Recognition of a PIN domain protein by an antibody Fv

A surface that mixes charged side chains, exposed backbone and hydrophobic patches poses a problem of compensation: a binder must cover the nonpolar groups while replacing the hydrogen bonds that polar groups lose with their water. Here such a surface belonged to a PIN domain protein from Spirochaetota, and the binder was an antibody Fv. All structures and binding effects below are computed estimates that only experiment could confirm.

Target sequence: MSFEIESKLLIQEQIKKGYFNLVWSFILDFENEENPYEDIKESVKNWKKISKEFVQPEDVIRIKANELRKKYGFGAKDSLHISCALYSQCDYLLTTDKKMIKKGLSLNHIKILNPIQFVAQMEEENDQ

Starting design: VH: QVQLQQPGAELVRPGASVKLSCKASGYTFTDYKMNWFKQRPDQGLEWIGRINPSTRVVHYNQKFKDKAILTVDRSSSTAYMQLSSLTSEDSAVYYCTRTDSPGSGPGALHYWGQGTSVTVSS VL: DVVMTQTPLSLPVSLGDQASISCRSSQTDDPISFPPISHWYLQKPGQSPKLLIYKDSKRASGVPDRFSGSGSGTDFTLKISRVEAEDLGVYFCSQTRNYPFTFGGGTKLEIK

Folding the sequences together gives this model.
Amino acid sequence: MSFEIESKLLIQEQIKKGYFNLVWSFILDFENEENPYEDIKESVKNWKKISKEFVQPEDVIRIKANELRKKYGFGAKDSLHISCALYSQCDYLLTTDKKMIKKGLSLNHIKILNPIQFVAQMEEENDQ
Amino acid sequence: QVQLQQPGAELVRPGASVKLSCKASGYTFTDYKMNWFKQRPDQGLEWIGRINPSTRVVHYNQKFKDKAILTVDRSSSTAYMQLSSLTSEDSAVYYCTRTDSPGSGPGALHYWGQGTSVTVSS
Amino acid sequence: DVVMTQTPLSLPVSLGDQASISCRSSQTDDPISFPPISHWYLQKPGQSPKLLIYKDSKRASGVPDRFSGSGSGTDFTLKISRVEAEDLGVYFCSQTRNYPFTFGGGTKLEIK
């Protein structure tokens, strides 16, 4: 668990330095507003402040999420997160949800990784 | 002020390789993805692929996956496309292009280089 | 692939005429594809394409208001209300919402 915390801090620092672009979405705002712990809620809002793109609700996103759910078996919220990421043409979707990562292996055009996997992959690409 | 500078022409022999450059200026290079297009005479534009300079992730058109390799040099703000095993079908003008939005989803191609004319002749 | 089909391929006009160019996108059942949104470009001889209209109907900076675009579903249209000499060239429609990004085959606007 401490390695995941260190990976998230490294990723946040790289975004603040401009090495990565963070995309935020209406689904992330909705989930954070349900959080009962105000210090965690505020910490999540700091991630939003460093994002460069915000995905708004649109019918095409919802329709695509339903198609993803039916074809790949993602949960309803997971399908919305993936639909937003596909809509904004993200390279990566970062999650700790192991089922989402496993199911996402069959998707083209986006990689679904956890933060540790992401950091490890970034270290390999920096060696090239 | 956004500029994408490409060399004007390359003459190459069949079977050789060529590495085309696209020097970006007037913006933060890692904020925007770079696209590459092929245009042959009397034909439309074909998308070759797109590279994200920040992640170095490339999305290729499947038609070009064995023909083109997209790379970047962040320190010089330059995108490259290497074309291999050249044939007469590769004779074309090649463009680099960029959208107006960082990270952009369904965006238009607002900025175009002047194009590099590649001629493959025996 | 989302195929963009342009008509007509050649459009001869007199100066001052209205011109209309159509573009139709193909359907796909791919679950990761989105309904397309159109963009329009003009390419003059010896030049790179220049953006005219994006997201169906928005004019790019510096584009005269005689250019207008519209789109619904899979059907997209570019109109020029009064053709001027500087409007001559090849017009392309495109979409970038789906991989691969695709262009129509072009419409040559030329003087009779």

Binder residues carry the prefix H: (heavy chain) or L: (light chain), and target residues have none. Numbering is sequential along each chain.

(1) The first variant combined H:Gly105Asp/L:Tyr99Phe. The glycine had grazed Glu53, Tyr87, Ser88 and Gln89, while the tyrosine rested against His109. The pair was predicted to be deleterious and was dropped. No reliable binding pose emerged, so neither the added charge nor the missing hydroxyl could be singled out.

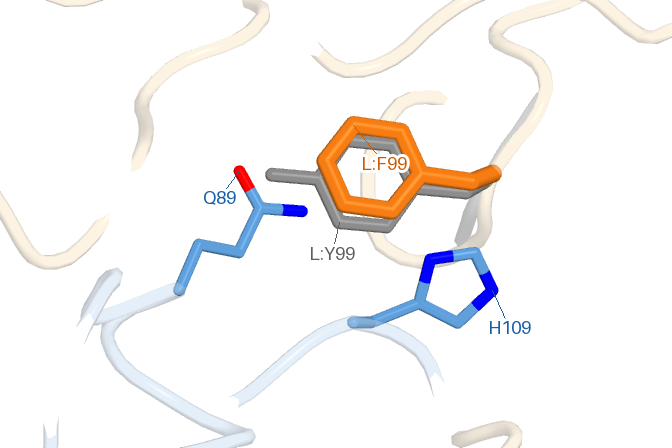
L:Tyr99Phe beside Gln89 and His109, with the old side chain gray, the new one orange and target residues blue. The close-ups each come from a single predicted structure, whose polar contacts are dashed; the discussion ignores those that don't recur across predictions.

(2) H:Thr55Pro replaced a CDR-H2 threonine that lay against Phe20 and Tyr92 and hydrogen-bonded to Asp91. The modelled interface improved, and the swap was kept. Proline gave up Asp91 but retained both aromatic neighbours and reached Met122, while H:Ser54 gained a hydrogen bond to the Tyr19 backbone. Its compact nonpolar ring probably suited this hydrophobic patch better than a hydroxyl did.

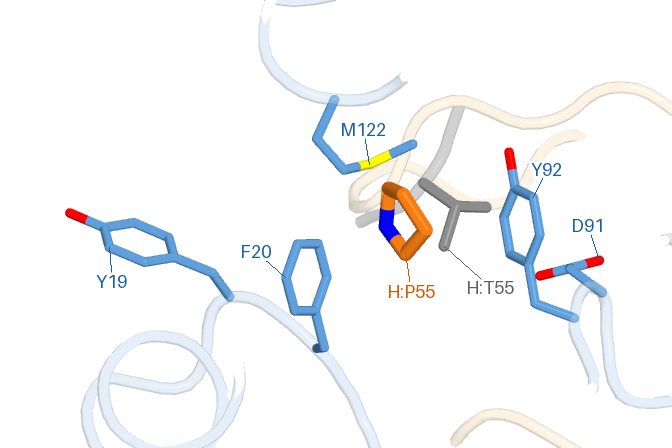
H:Thr55Pro among target residues Phe20, Asp91, Tyr92 and Met122.

(3) In CDR-L3, L:Tyr99His exchanged a ring that leaned on Gln89 and His109. This variant came out behind in the prediction. Histidine only brushed those residues, suggesting that the smaller, more polar ring covered them less well.

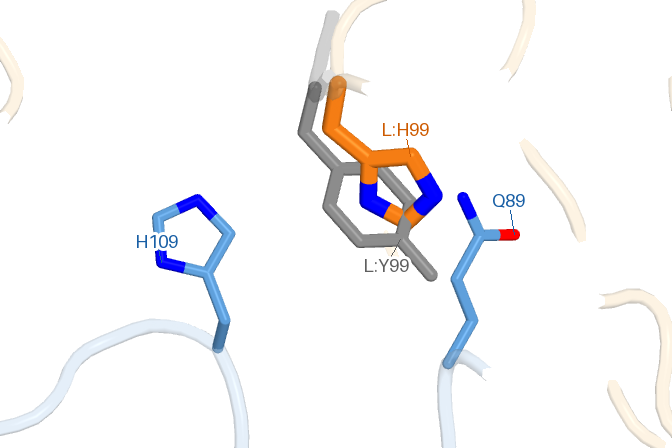
L:Tyr99His with the target's Gln89 and His109.

(4) H:Arg50Leu removed a CDR-H2 arginine that hydrogen-bonded to Gln89. The swap was predicted to be neutral, and arginine stayed. Leucine made no lasting target contact, so that bond apparently contributed little in this setting.

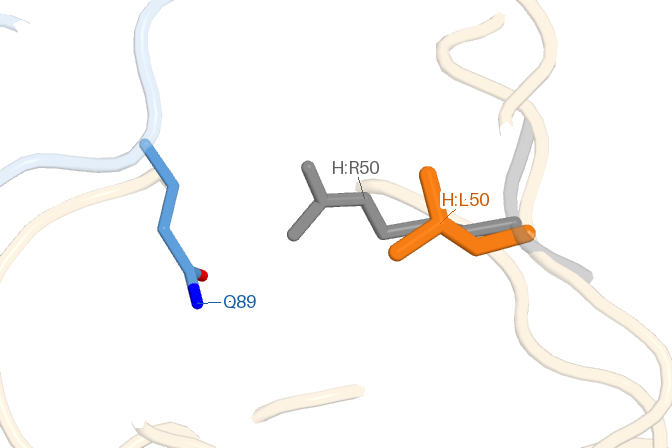
H:Arg50Leu near the target's Gln89.

(5) H:Gly103Tyr/L:Thr96Ser altered a CDR-H3 glycine that skimmed Asn21 and a CDR-L3 threonine whose backbone bonded to Gln89. The modelled interface deteriorated. Serine preserved the backbone bond, and tyrosine settled against Lys52, which lost its salt bridge to H:Asp31. The bulky ring may have disturbed that pairing, although the swaps were not tested separately.

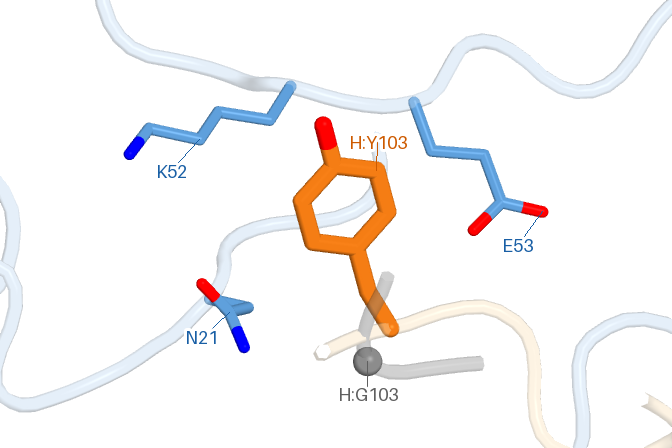
H:Gly103Tyr with target residues Asn21, Lys52 and Glu53.

(6) H:Lys33Leu/L:Phe34Arg changed CDR-H1 and CDR-L1 together. The lysine had bonded to the Gln89 backbone and formed a salt bridge with Asp91; the phenylalanine had nestled among Val60, Lys64, Leu86 and Tyr87. The variant was far inferior by the score and yielded no dependable pose. Lost polar bonds, a positive charge in a largely nonpolar site beside Lys64, or both could have been responsible.

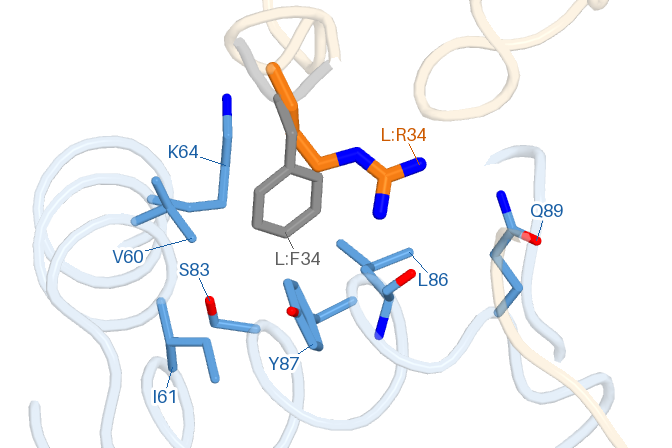
L:Phe34Arg laid onto the earlier design's pose, near Val60, Lys64, Leu86 and Tyr87.

(7) H:Asp31Leu/H:Gly103Ala replaced the CDR-H1 aspartate, which paired with Lys52 and bonded through its backbone to Asn21, and the glycine that grazed Asn21. The pair came out ahead in the prediction and was carried forward. Leucine lay against Gly18, Asn21 and Lys52, while alanine met Glu53 and formed a backbone hydrogen bond to it. Framework residue H:Arg74 also gained a bond to Asn126. Together these contacts seem to have outweighed the lost salt bridge.

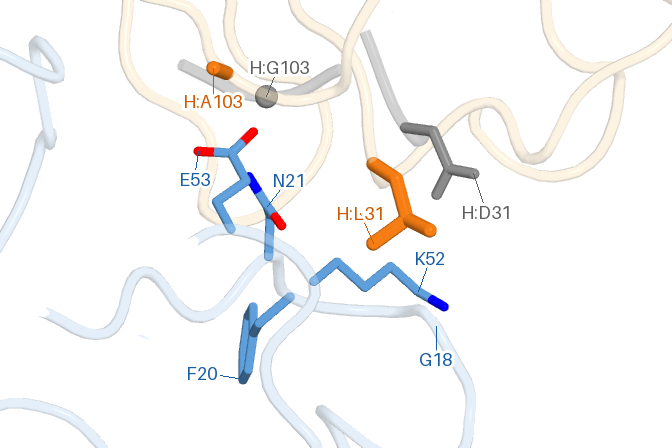
H:Asp31Leu/H:Gly103Ala with Gly18, Asn21, Lys52 and Glu53 of the target.

(8) L:Phe34Met put a flexible chain in place of the ring touching Val60, Lys64, Leu86 and Tyr87. The predicted effect was deleterious. Methionine held only Lys64 and Tyr87, presumably because it lacked the breadth to span the patch.

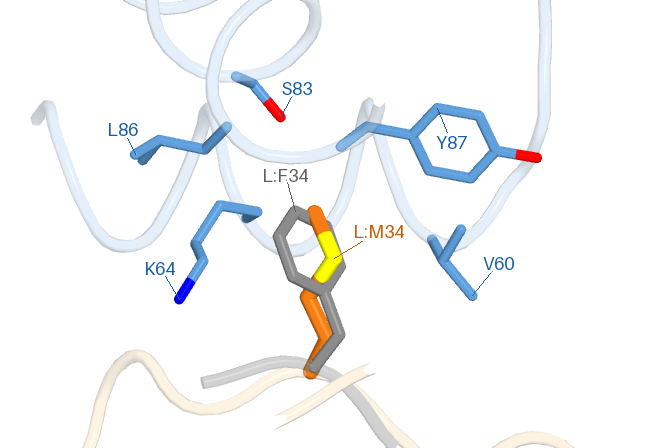
L:Phe34Met facing Val60, Lys64, Leu86 and Tyr87.

(9) H:Ala103Gly/H:Ser104Arg changed the alanine engaged with Glu53 and a serine bonded to the Ser88 backbone. The variant drew roughly level with the best design so far and was not adopted. Glycine made only glancing contacts, but arginine took over both the packing and the backbone hydrogen bond at Glu53, so one swap may have offset the other.

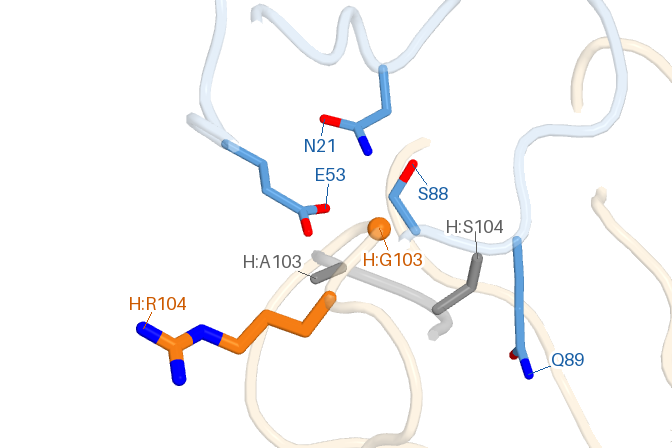
H:Ala103Gly/H:Ser104Arg near Asn21, Glu53, Ser88 and Gln89.

(10) L:Phe34Leu substituted a branched aliphatic group for the ring amid Val60, Lys64, Leu86 and Tyr87. By the score, it was inferior. Leucine kept Val60 and Lys64 but missed the other two, and nearby L:Ile32 shifted from His109 to Tyr72. As with methionine, hydrophobicity without the ring's shape appeared insufficient.

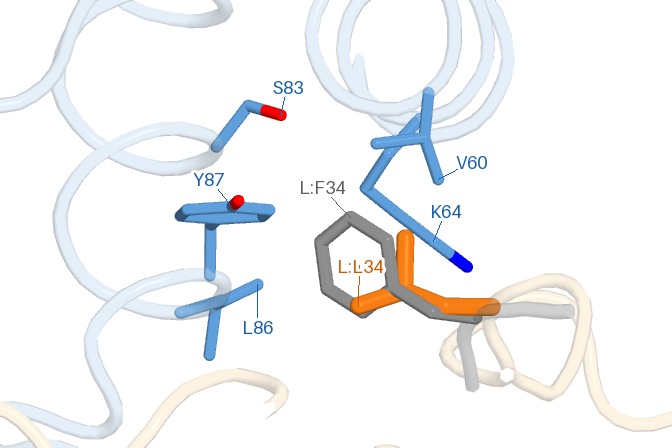
L:Phe34Leu with target residues Val60, Lys64, Leu86 and Tyr87.

(11) H:Pro55Ile/H:Gly105Tyr replaced the proline, by then touching Phe20, Tyr92, Phe118 and Met122, and a glycine joined to Ser88 by a hydrogen bond between backbones. The modelled interface deteriorated sharply. Isoleucine traded Phe118 for Asp91, tyrosine lay against Ser88 without the bond, and CDR-H1 lost contacts with Gly18, Asn21 and Lys52. Added bulk at either position may have displaced the heavy-chain loops.

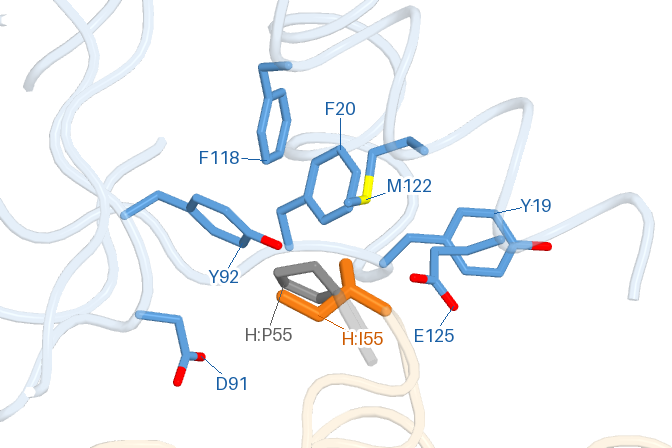
H:Pro55Ile among Phe20, Asp91, Tyr92, Phe118 and Met122.

(12) H:Ser104Thr/L:Ser33Asn exchanged two serines, the first bonded to the Ser88 backbone and the second bonded through its own backbone to Lys64. The prediction was essentially unchanged, and both serines remained. Threonine merely skimmed Ser88, while asparagine kept the Lys64 bond, as might be expected of a main-chain interaction.

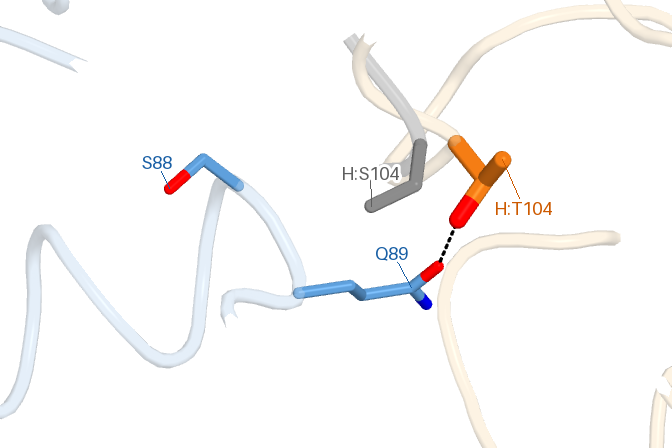
H:Ser104Thr beside the target's Ser88 and Gln89.

(13) H:Lys33His/H:Pro102Asn removed the lysine linked to Gln89 and Asp91, along with a CDR-H3 proline that touched Glu53 and made a backbone bond to Asn21. Predicted to be beneficial, the pair became part of the best design so far. Histidine touched its neighbours only lightly, but H:Arg50 left Gln89 to take up the Asp91 salt bridge. The asparagine backbone bonded to Glu53, H:Leu31 bonded to Asn21, and H:Ala103 reached Phe54. The gain probably reflected this wider rearrangement.

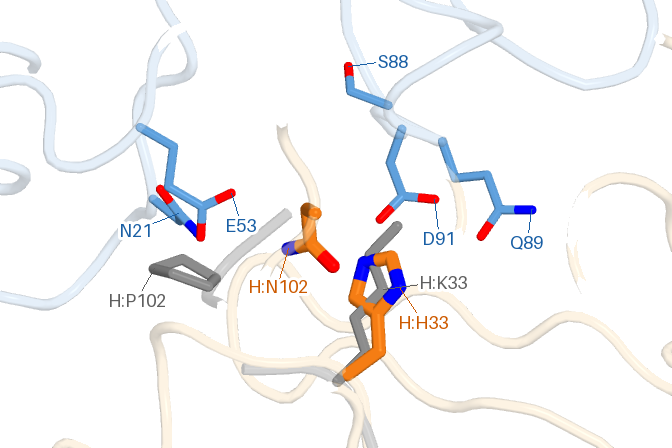
H:Lys33His/H:Pro102Asn with Asn21, Glu53, Gln89 and Asp91, the old binder laid onto the new pose.

(14) H:Arg50Trp placed an indole where arginine now paired with Asp91. The variant fell far behind in the prediction. Tryptophan pressed against the carboxylate without balancing its charge. Leucine had been tolerated here while H:Lys33 supplied the salt bridge, so the penalty may have come from losing the remaining countercharge, from tryptophan's bulk, or from both.

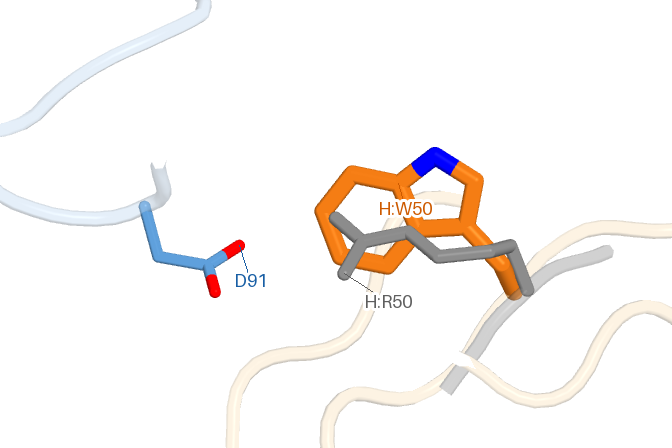
H:Arg50Trp next to the target's Asp91.

(15) L:Arg97Leu/L:Phe101Tyr altered CDR-L3, where arginine had only brushed Val60, Tyr87 and Gln89, and phenylalanine rested on Gln89. The modelled interface improved, and both swaps were retained. Leucine lay against Tyr87, while tyrosine kept the ring contact and added a hydrogen bond to Gln89, which H:His33 and H:Arg50 also engaged. Closer chemical matching at these sites plausibly outweighed contacts lost in CDR-L1 and CDR-H3.

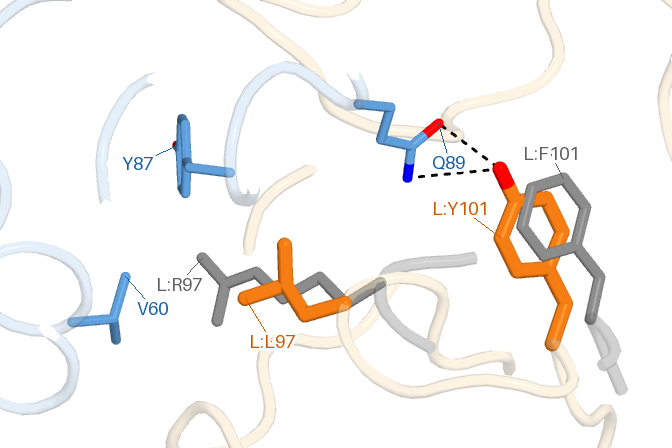
L:Arg97Leu/L:Phe101Tyr with Val60, Tyr87 and Gln89.

(16) H:Thr30Asp replaced a CDR-H1 threonine that touched Tyr19 and hydrogen-bonded to the Gly18 backbone. The predicted effect was neutral, so threonine stayed. Aspartate kept only the Tyr19 contact, and H:Arg56 and H:Arg74 lost interactions with Glu125, suggesting that these and the Gly18 bond mattered little.

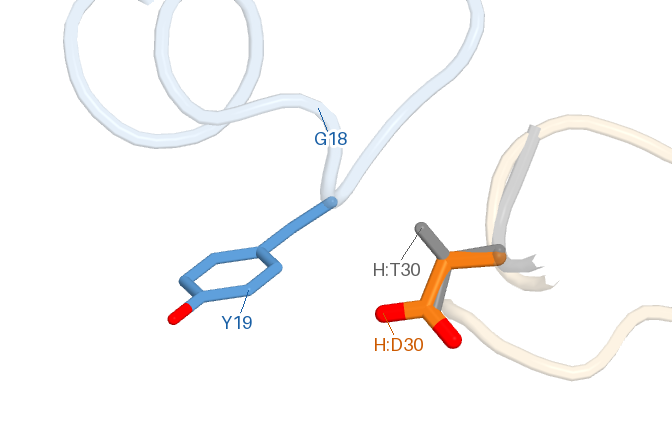
H:Thr30Asp beside the target's Gly18 and Tyr19.

The best design overall was variant 15, which carried H:Asp31Leu/H:Lys33His/H:Thr55Pro/H:Pro102Asn/H:Gly103Ala/L:Arg97Leu/L:Phe101Tyr. It came out far ahead of the starting design in the prediction, with a confidently modelled interface.

Final sequence: VH: QVQLQQPGAELVRPGASVKLSCKASGYTFTLYHMNWFKQRPDQGLEWIGRINPSPRVVHYNQKFKDKAILTVDRSSSTAYMQLSSLTSEDSAVYYCTRTDSNASGPGALHYWGQGTSVTVSS VL: DVVMTQTPLSLPVSLGDQASISCRSSQTDDPISFPPISHWYLQKPGQSPKLLIYKDSKRASGVPDRFSGSGSGTDFTLKISRVEAEDLGVYFCSQTLNYPYTFGGGTKLEIK

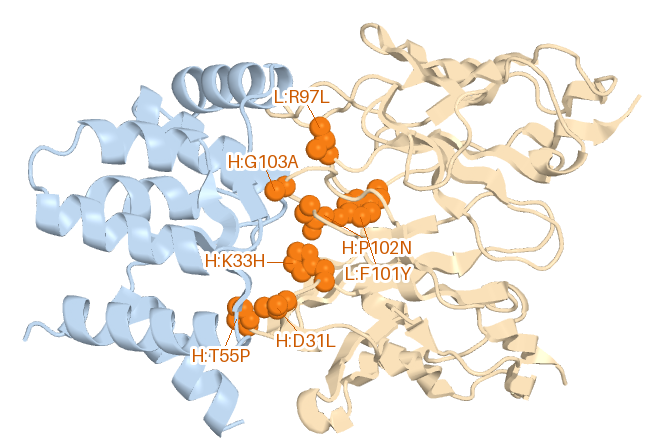
The final complex, with the target pale blue, the binder pale orange and side chains that differ from the start as orange spheres.

For this target, the predictions favored two hydrophobic anchors combined with a polar network. One anchor was the aromatic ring of L:Phe34 across Val60, Lys64, Leu86 and Tyr87; the other was the compact H:Pro55 against Phe20, Tyr92, Phe118 and Met122. The network paired Asp91 with a positive charge, finally H:Arg50, and gave Asp91 and Gln89 hydrogen-bonding partners such as H:His33 and L:Tyr101. Nearby, tyrosine was preferred to histidine at L:99 for covering His109.

Also favored, though only as members of paired swaps, were leucines at H:31 and L:97 and modest side chains at H:102 and H:103, whose backbones bonded to Glu53. The predictions argued against nonaromatic replacements for L:Phe34 and tryptophan at H:50. Less certainly, because other swaps accompanied them, they disfavored tyrosine at H:103 and aspartate or tyrosine in place of H:Gly105.